Designing a minibinder for the imidazole glycerol phosphate synthase subunit HisH

How can a small protein grip a surface where aromatic rings lie among charged side chains and exposed backbone? Covering the rings is generally favorable, but any polar group that loses its water needs a new partner. That is the problem posed by this site on HisH, a subunit of imidazole glycerol phosphate synthase from Caldanaerobacter subterraneus subsp. tengcongensis.

Target sequence: MIGIIDYGMGNLRSVEKALKYVGYDAKITSDAKEIKNFEALILPGVGAFPDAIRVLIKTGMAEEIKIHIEKGKPFLGICLGMQLLFEKSFEGGKTEGLKIFKGNVVGLPKGNKIPHVGWNSLTIKKDTPFLKGIKNGDYVYFVHSYYVNGNEKDFEYAVTEYGIEIPAVIIKDNVFSCQFHPEKSGETGLKILKNFGEMIKCL

Starting binder, 91 residues: GVTLKDLLTKLVVEVLAEFLSKLFGGKPPEEIIEAVKNLSPDEKAKLKKNLVIRMIMFLPELETEQVEEAVKDHTVVEIVAAIFKAYREYQ

Co-folded model of the target and the binder:
Amino acid sequence: MIGIIDYGMGNLRSVEKALKYVGYDAKITSDAKEIKNFEALILPGVGAFPDAIRVLIKTGMAEEIKIHIEKGKPFLGICLGMQLLFEKSFEGGKTEGLKIFKGNVVGLPKGNKIPHVGWNSLTIKKDTPFLKGIKNGDYVYFVHSYYVNGNEKDFEYAVTEYGIEIPAVIIKDNVFSCQFHPEKSGETGLKILKNFGEMIKCL
Amino acid sequence: GVTLKDLLTKLVVEVLAEFLSKLFGGKPPEEIIEAVKNLSPDEKAKLKKNLVIRMIMFLPELETEQVEEAVKDHTVVEIVAAIFKAYREYQ
Repeated sequence: MIGIIDYGMGNLRSVEKALKYVGYDAKITSDAKEIKNFEALILPGVGAFPDAIRVLIKTGMAEEIKIHIEKGKPFLGICLGMQLLFEKSFEGGKTEGLKIFKGNVVGLPKGNKIPHVGWNSLTIKKDTPFLKGIKNGDYVYFVHSYYVNGNEKDFEYAVTEYGIEIPAVIIKDNVFSCQFHPEKSGETGLKILKNFGEMIKCL
Repeated sequence: GVTLKDLLTKLVVEVLAEFLSKLFGGKPPEEIIEAVKNLSPDEKAKLKKNLVIRMIMFLPELETEQVEEAVKDHTVVEIVAAIFKAYREYQ
């Protein structure tokens, strides 16, 4: 059973629907007490980093997420949920993140349209079961104004080009993350979500 | 029941038109439609499936079966033509 974390922000039904499409049951929950019952967790999200962190801390969800990760259970952060895993964000000031990954969240540079919206292609840097069946040039759907900078290159599995090189997939041990929305990325996104569900048996 | 026209909201049309543009190298809509007509039966089936999956993903309020039923009697050529017709009308 995969838990989809509801902290008042995100496209929860789209994630649930995509997981069911590829054969995985999912439950949307806002109850931190339920987290220990899931074999895997997904932290989705759209919206502002400071608002999300405040809710996750206030509800006790941030602590339960860290316990889940420490137990070696699969965890996926999507879009804002990826960004929340980093040390801090400069969106609307300075806000500390969950500090699972080294690096910071900063605004996209001037020169291209902000937000980065639409189909963009992946460049695969490293092999992983999470990206099984995904190849260079496959399109995924982005919608974000901030991106991860200063990340550890050893954990960078895929990137996209948008005036600069943007980390698209960061993975460390049982913690997976993507800047795009696999739940909106067509067949490519479905393969990624299916691969994530298969991590339950591998981890 | 839900029809193809019902699926083609402004957001869905913008998302699908952009996807088709990238898939076909930025060709104008008329050239994309012609290219789609010349696809093999297997390529047409794959493209239809790819478009339908995206409709499902960008219409979370509808069940998968509602989307699939709405398009089942339409060819991929008809669907692509309808997308670009709607795209032009939303402009």

All structures and binding effects described here are predicted by computation, and none has been measured in a laboratory.

1. Problem: In the binder's first helix, E18 rests against target G118 and W119 and hydrogen-bonds to the W119 backbone. What does E to D at position 18 do? Solution: The design ranks better and becomes the running best. D18 keeps both interactions with W119 and leaves G118. A shorter side chain may make the same bond with less freedom to lose.

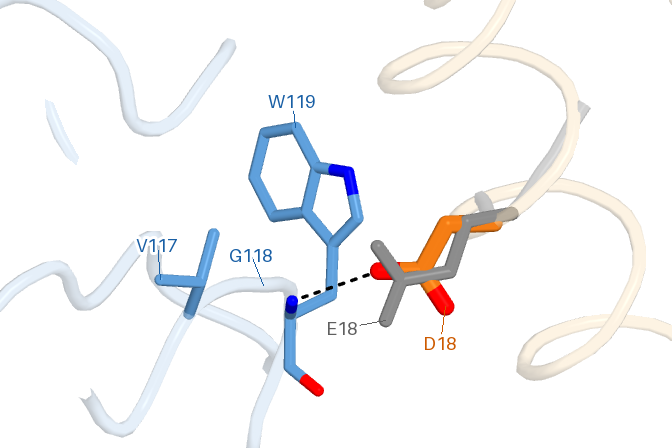
E to D at position 18, with the old side chain gray, the new one orange, and target V117, G118 and W119 blue. Only one of the repeated predictions is pictured each time, with dashes for its possible hydrogen bonds; only those that persist from model to model count as bonds in the text.

2. Problem: Binder V15 lies against target W119 and Y141, and its backbone bonds to W119. How does V to I at position 15 fare? Solution: It ranks lower. I15 keeps these contacts, but binder D18 loses its bond to the target backbone. The extra carbon may nudge the helix out of place.

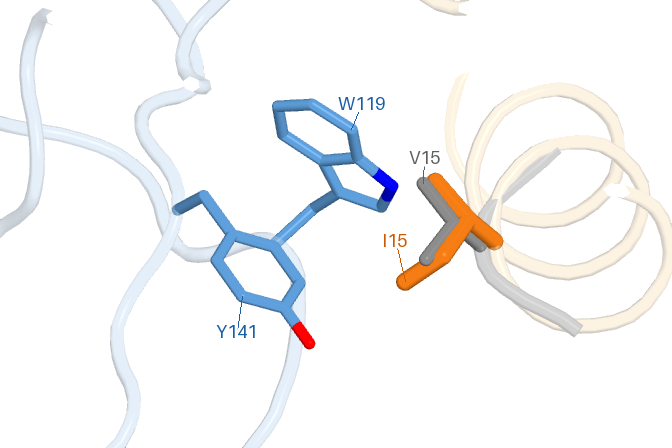
V to I at position 15, beside target W119 and Y141.

3. Problem: Binder R54 touches target W119 and G186 and forms a salt bridge with E187, binder I56 contacts target K17, and binder P60 grazes target R13, S14 and K17. What follows from R to W at position 54, I to W at position 56 and P to D at position 60? Solution: Predicted binding is greatly reduced. W54 reaches target S185 but lacks the salt bridge, W56 adds target Y21, and D60 bonds to target R13 and S14. Two bulky rings may crowd the interface, though no single mutation can be blamed.

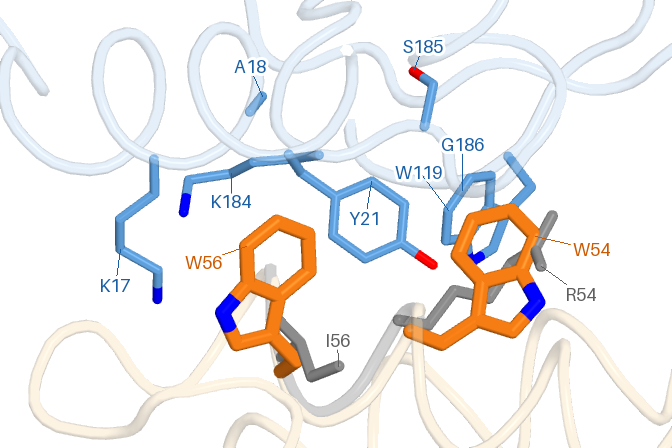
R to W at position 54 and I to W at position 56, near target K17, Y21, W119 and G186.

4. Problem: Binder M57, in the third helix, nestles against target E183 through G186 and L190. Binder P60 makes only light contact, and binder T64 touches target Y21. What about M to G at position 57, P to E at position 60 and T to P at position 64? Solution: This design ranks far worse. The G57 backbone bonds to target S14 and K184, E60 engages target N11 through S14, and P64 meets target K17 and Y21. Losing the methionine's packing, along with the bonds from binder D18 and K22 to target W119, may outweigh these gains.

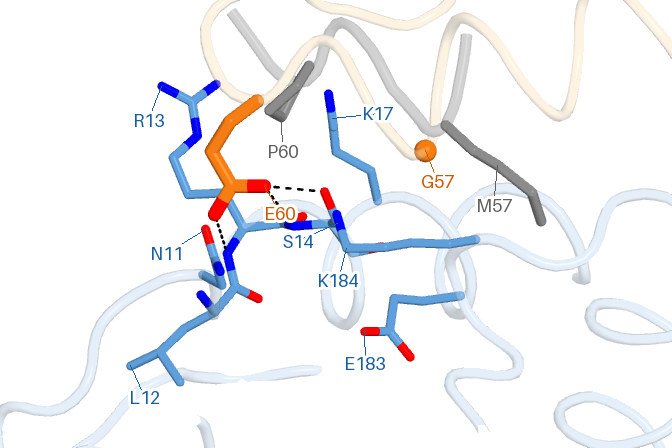
M to G at position 57 and P to E at position 60, near target R13, S14 and K184.

5. Problem: Binder M57 lines the target's E183 to G186 loop. What does M to H at position 57 do alone? Solution: It ranks far lower. H57 hydrogen-bonds to the loop's backbone, while binder I56 and L59 lose their backbone bonds to target K17. Fitting a rigid, polar ring here may displace the neighboring binder chain.

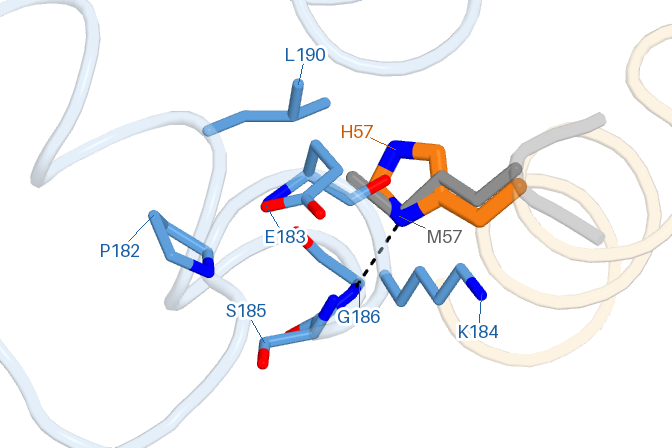
M to H at position 57, beside target E183, K184, S185 and G186.

6. Problem: P60, in a binder loop, only brushes target R13, S14 and K17. How does P to Q at position 60 compare? Solution: Predicted binding is sharply reduced. Q60 hydrogen-bonds to target N11 and S14, but binder D18 loses its bond to target W119. Proline may help by restraining the loop, although the contacts leave the size of the drop unexplained.

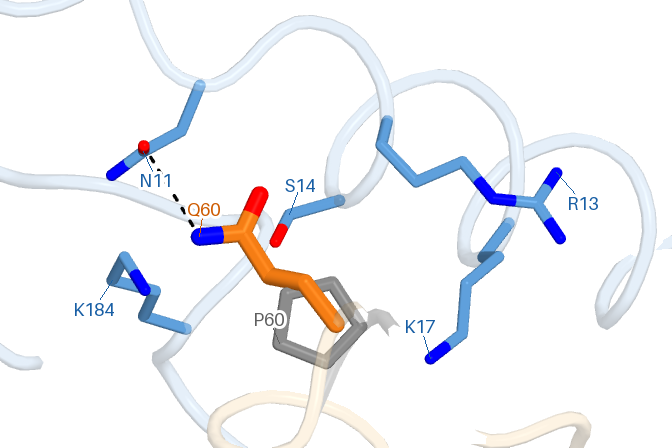
P to Q at position 60, near target N11, R13 and S14.

7. Problem: Binder M57 sits against target residues including E183, K184 and L190. What happens with M to E at position 57? Solution: The design ranks far worse, and the binder cannot be placed reliably on the target. Partly burying a negative charge near target E183 is a plausible cause.

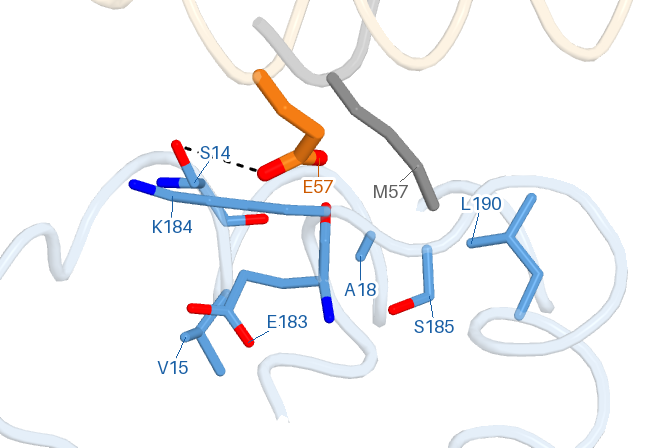
M to E at position 57, near target E183, K184 and L190.

8. Problem: Binder I56 leans on target K17 and bonds to it through the backbone. What does S in its place, I to S at position 56, bring? Solution: It ranks lower. Serine keeps the backbone bond and trades packing for another hydrogen bond to the lysine, while binder D18 loses its bond to target W119. The new bond may be worth little in competition with water.

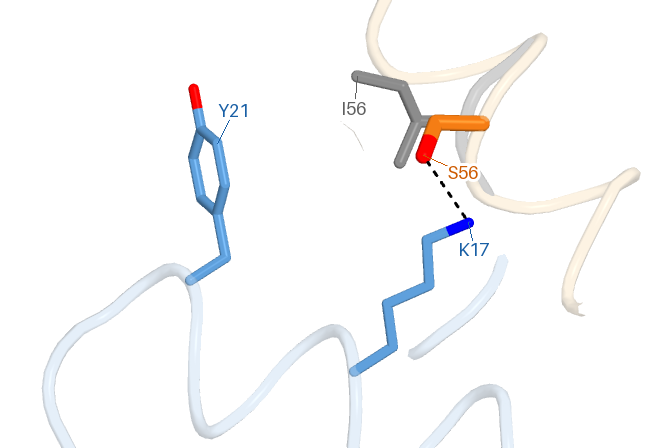
I to S at position 56, beside target K17 and Y21.

9. Problem: Binder I53, in the third helix, fits against target G186 and L190. How does I to Y at position 53 fare? Solution: Predicted binding is greatly reduced, and no dependable model of the complex emerges. The larger ring may lack room in this version of the interface.

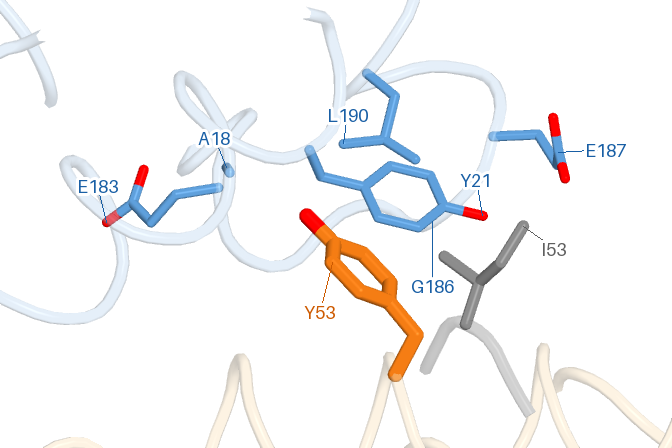
I to Y at position 53, near target Y21, G186 and L190.

10. Problem: Binder K22 bonds to the backbone of target W119 and lies along target Y139. What comes of K to L at position 22? Solution: The design ranks worse. Leucine still touches Y139, but its side chain cannot hydrogen-bond, and binder D18 also lets go of W119. The lysine's amino group probably helps secure the first helix.

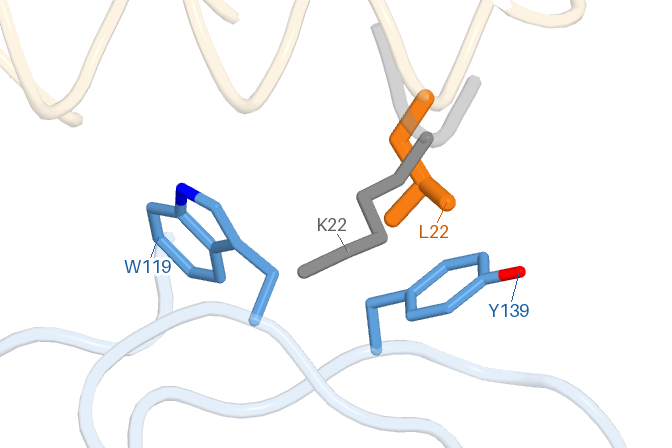
K to L at position 22, beside target W119 and Y139.

11. Problem: Binder R54 contacts target W119, G186 and E187, whereas Y87 and Y90, in the binder's fifth helix, have no lasting target contact. What follows from R to I at position 54, Y to H at position 87 and Y to H at position 90? Solution: Predicted binding is improved, and all three join D18 in the running best. I54 keeps the packing without the salt bridge, and binder K49 and N50 now engage target E187. Binder I53 reaches target Y21, while binder M57 leaves target K184 through G186. Neither histidine makes steady contact, which hints at repacking around position 54, but the mutations are not tested separately.

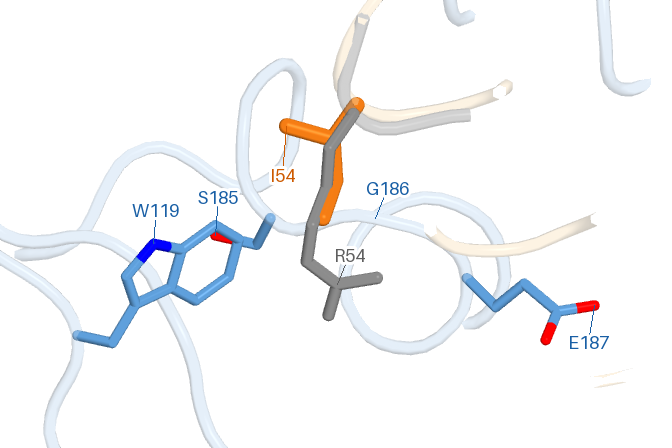
R to I at position 54, near target W119, G186 and E187.

12. Problem: Binder M57 now rests against target K17, A18, Y21 and E183, with its backbone bonded to target S14. What does M to G at position 57 do here? Solution: It ranks slightly higher and becomes the running best. G57 keeps the S14 bond, and binder E63 gains a salt bridge with target R13. Having shifted from its earlier seat, methionine may be dispensable. Design 4 removes it before that shift, and alongside other mutations.

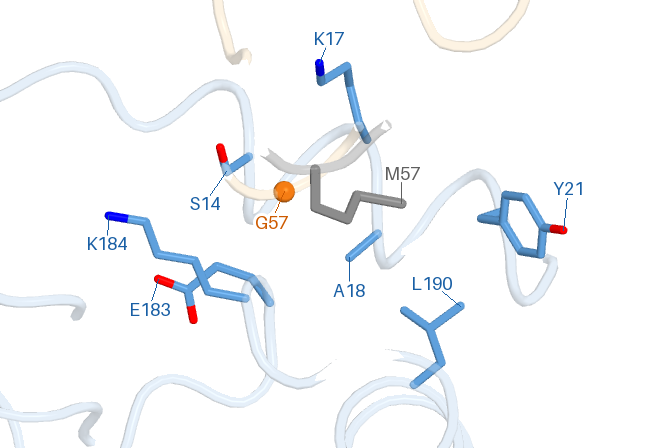
M to G at position 57, near target S14, K17, Y21 and E183.

13. Problem: Binder F19 touches target W119, binder N50 bonds to the backbone of target E187, and the backbone of binder I56 bonds to target K17. What about F to D at position 19, N to R at position 50 and I to F at position 56? Solution: The combination ranks lower. D19 still meets target W119 and F56 adds target Y21, but R50 finds no steady partner. Binder D18 and K22 lose their bonds to W119, and binder K49 its salt bridge. These losses probably matter, though their source is not isolated.

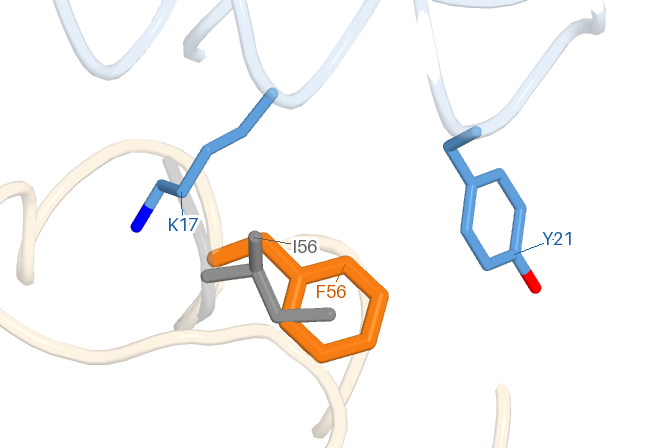
I to F at position 56, beside target K17 and Y21.

14. Problem: Binder F58 covers target Y141 and K184, the backbone of binder L59 bonds to target K17, and binder P60 skims the nearby surface. What comes of F to W at position 58, L to F at position 59 and P to E at position 60? Solution: Predicted binding is essentially unchanged, so the running best stays. W58 adds a bond to the backbone of target K184, F59 keeps the K17 bond, and E60 bonds to target N11, R13 and S14. Lost contacts with target G186 and E187 may cancel the gains.

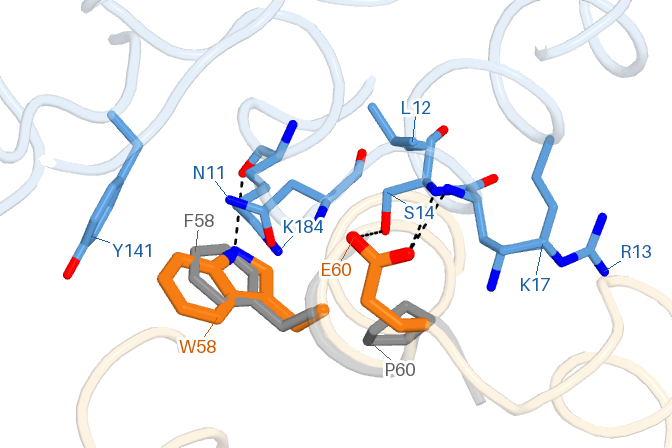
P to E at position 60 and F to W at position 58, near target R13, S14, Y141 and K184.

15. Problem: Binder I53 now touches target Y21, G186, E187 and L190. How does I to Y at position 53 fare in this setting? Solution: It ranks about the same and is not kept. Y53 retains those contacts and hydrogen-bonds to Y21, while binder K49 loses its salt bridge. The smaller residues now at binder positions 54 and 57 may provide room that design 9 lacks.

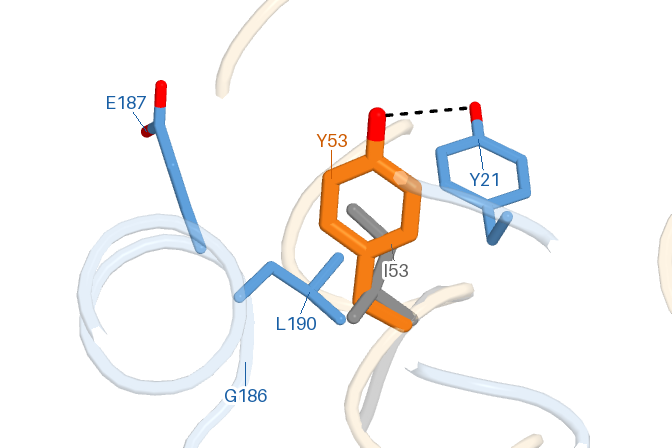
I to Y at position 53, beside target Y21, G186, E187 and L190.

16. Problem: Binder F58 spans target Y141 and K184. What does F to V at position 58 do? Solution: The ranking hardly moves, and the running best keeps F58. Valine touches only K184, suggesting that the ring's contact with Y141 contributes little here.

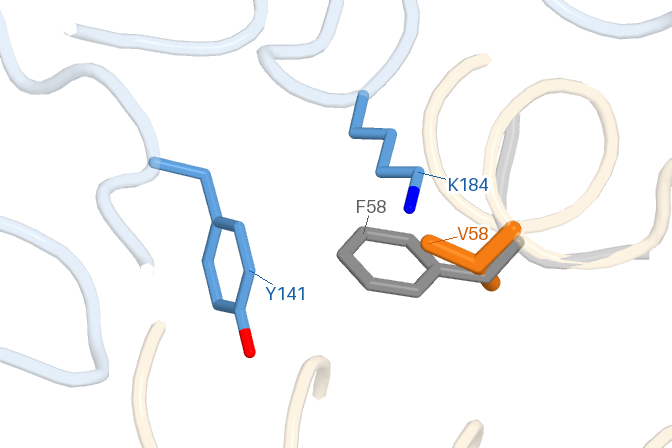
F to V at position 58, beside target Y141 and K184.

17. Problem: Binder I56 holds target K17 through a backbone hydrogen bond. What happens with I to H at position 56? Solution: Predicted binding is about unchanged, and I56 stays. H56 only grazes target S14 and K17, while binder P60 settles against target R13. That contact may offset the packing lost along the binder's third helix.

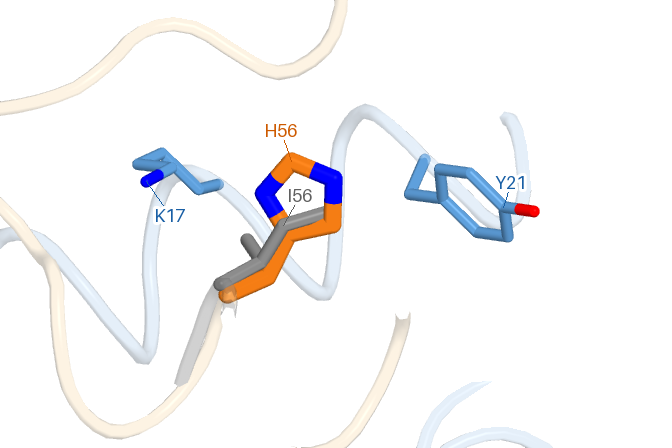
I to H at position 56, near target K17 and Y21.

18. Problem: Binder I53 and I54 together cover target Y21, W119, G186, E187 and L190, and binder T64 also touches Y21. What follows from I to V at position 53, I to V at position 54 and T to D at position 64? Solution: The design ranks roughly level with the running best and does not replace it. V53 retains target G186 and L190, and V54 retains target W119. A salt bridge from D64 to target K17 may compensate for the thinner packing.

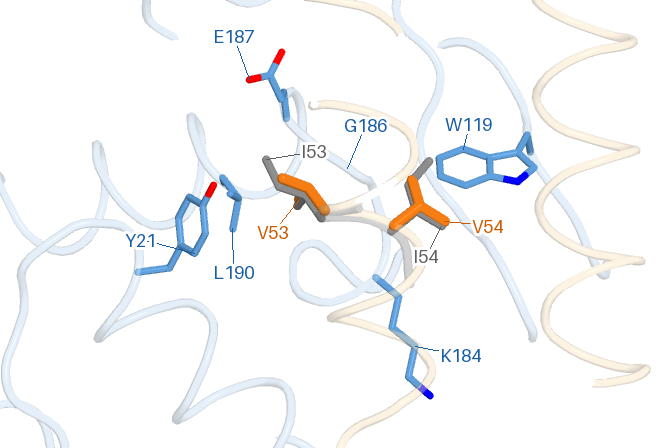
I to V at positions 53 and 54, near target Y21, W119, G186 and L190.

The overall best is design 12, which ranks far better than the start and has a confidently predicted interface. It carries E to D at position 18, R to I at position 54, M to G at position 57, and Y to H at positions 87 and 90.

Final sequence: GVTLKDLLTKLVVEVLADFLSKLFGGKPPEEIIEAVKNLSPDEKAKLKKNLVIIMIGFLPELETEQVEEAVKDHTVVEIVAAIFKAHREHQ

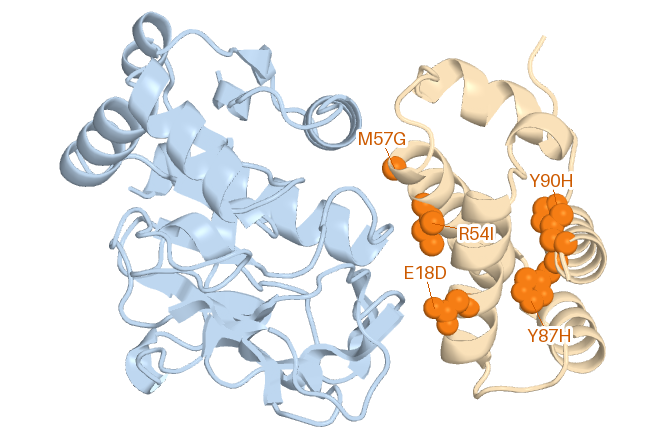
The whole final complex, with the target pale blue, the binder pale orange, and side chains that differ from the start as orange spheres.

What does this target want from a binder? The predictions favor a first helix fitted closely around target W119, with binder V15 and F19 supplying packing and binder D18 and K22 bonding to its backbone. Aspartate is preferred to glutamate at 18, valine to isoleucine at 15, and lysine to leucine at 22. Many lower-ranking designs lose the D18 bond, even when the mutation is distant.

On the binder's third helix, the predictions favor medium-sized nonpolar side chains at 53 and 54, with K49 and N50 as polar partners for target E187. Binder backbone groups at 56, 59 and 62 hold target K17, and binder E63 pairs with target R13. Position 58 tolerates a smaller nonpolar residue.

Other preferences depend on context. While binder M57 lines the target's E183 to G186 loop, histidine and glutamate there are strongly disfavored, as is tyrosine at 53. After the interface rearranges, glycine at 57 is slightly preferred and tyrosine at 53 is tolerated. The predictions also argue against serine at 56 and glutamine at 60, where a new local hydrogen bond comes with the loss of an established one elsewhere.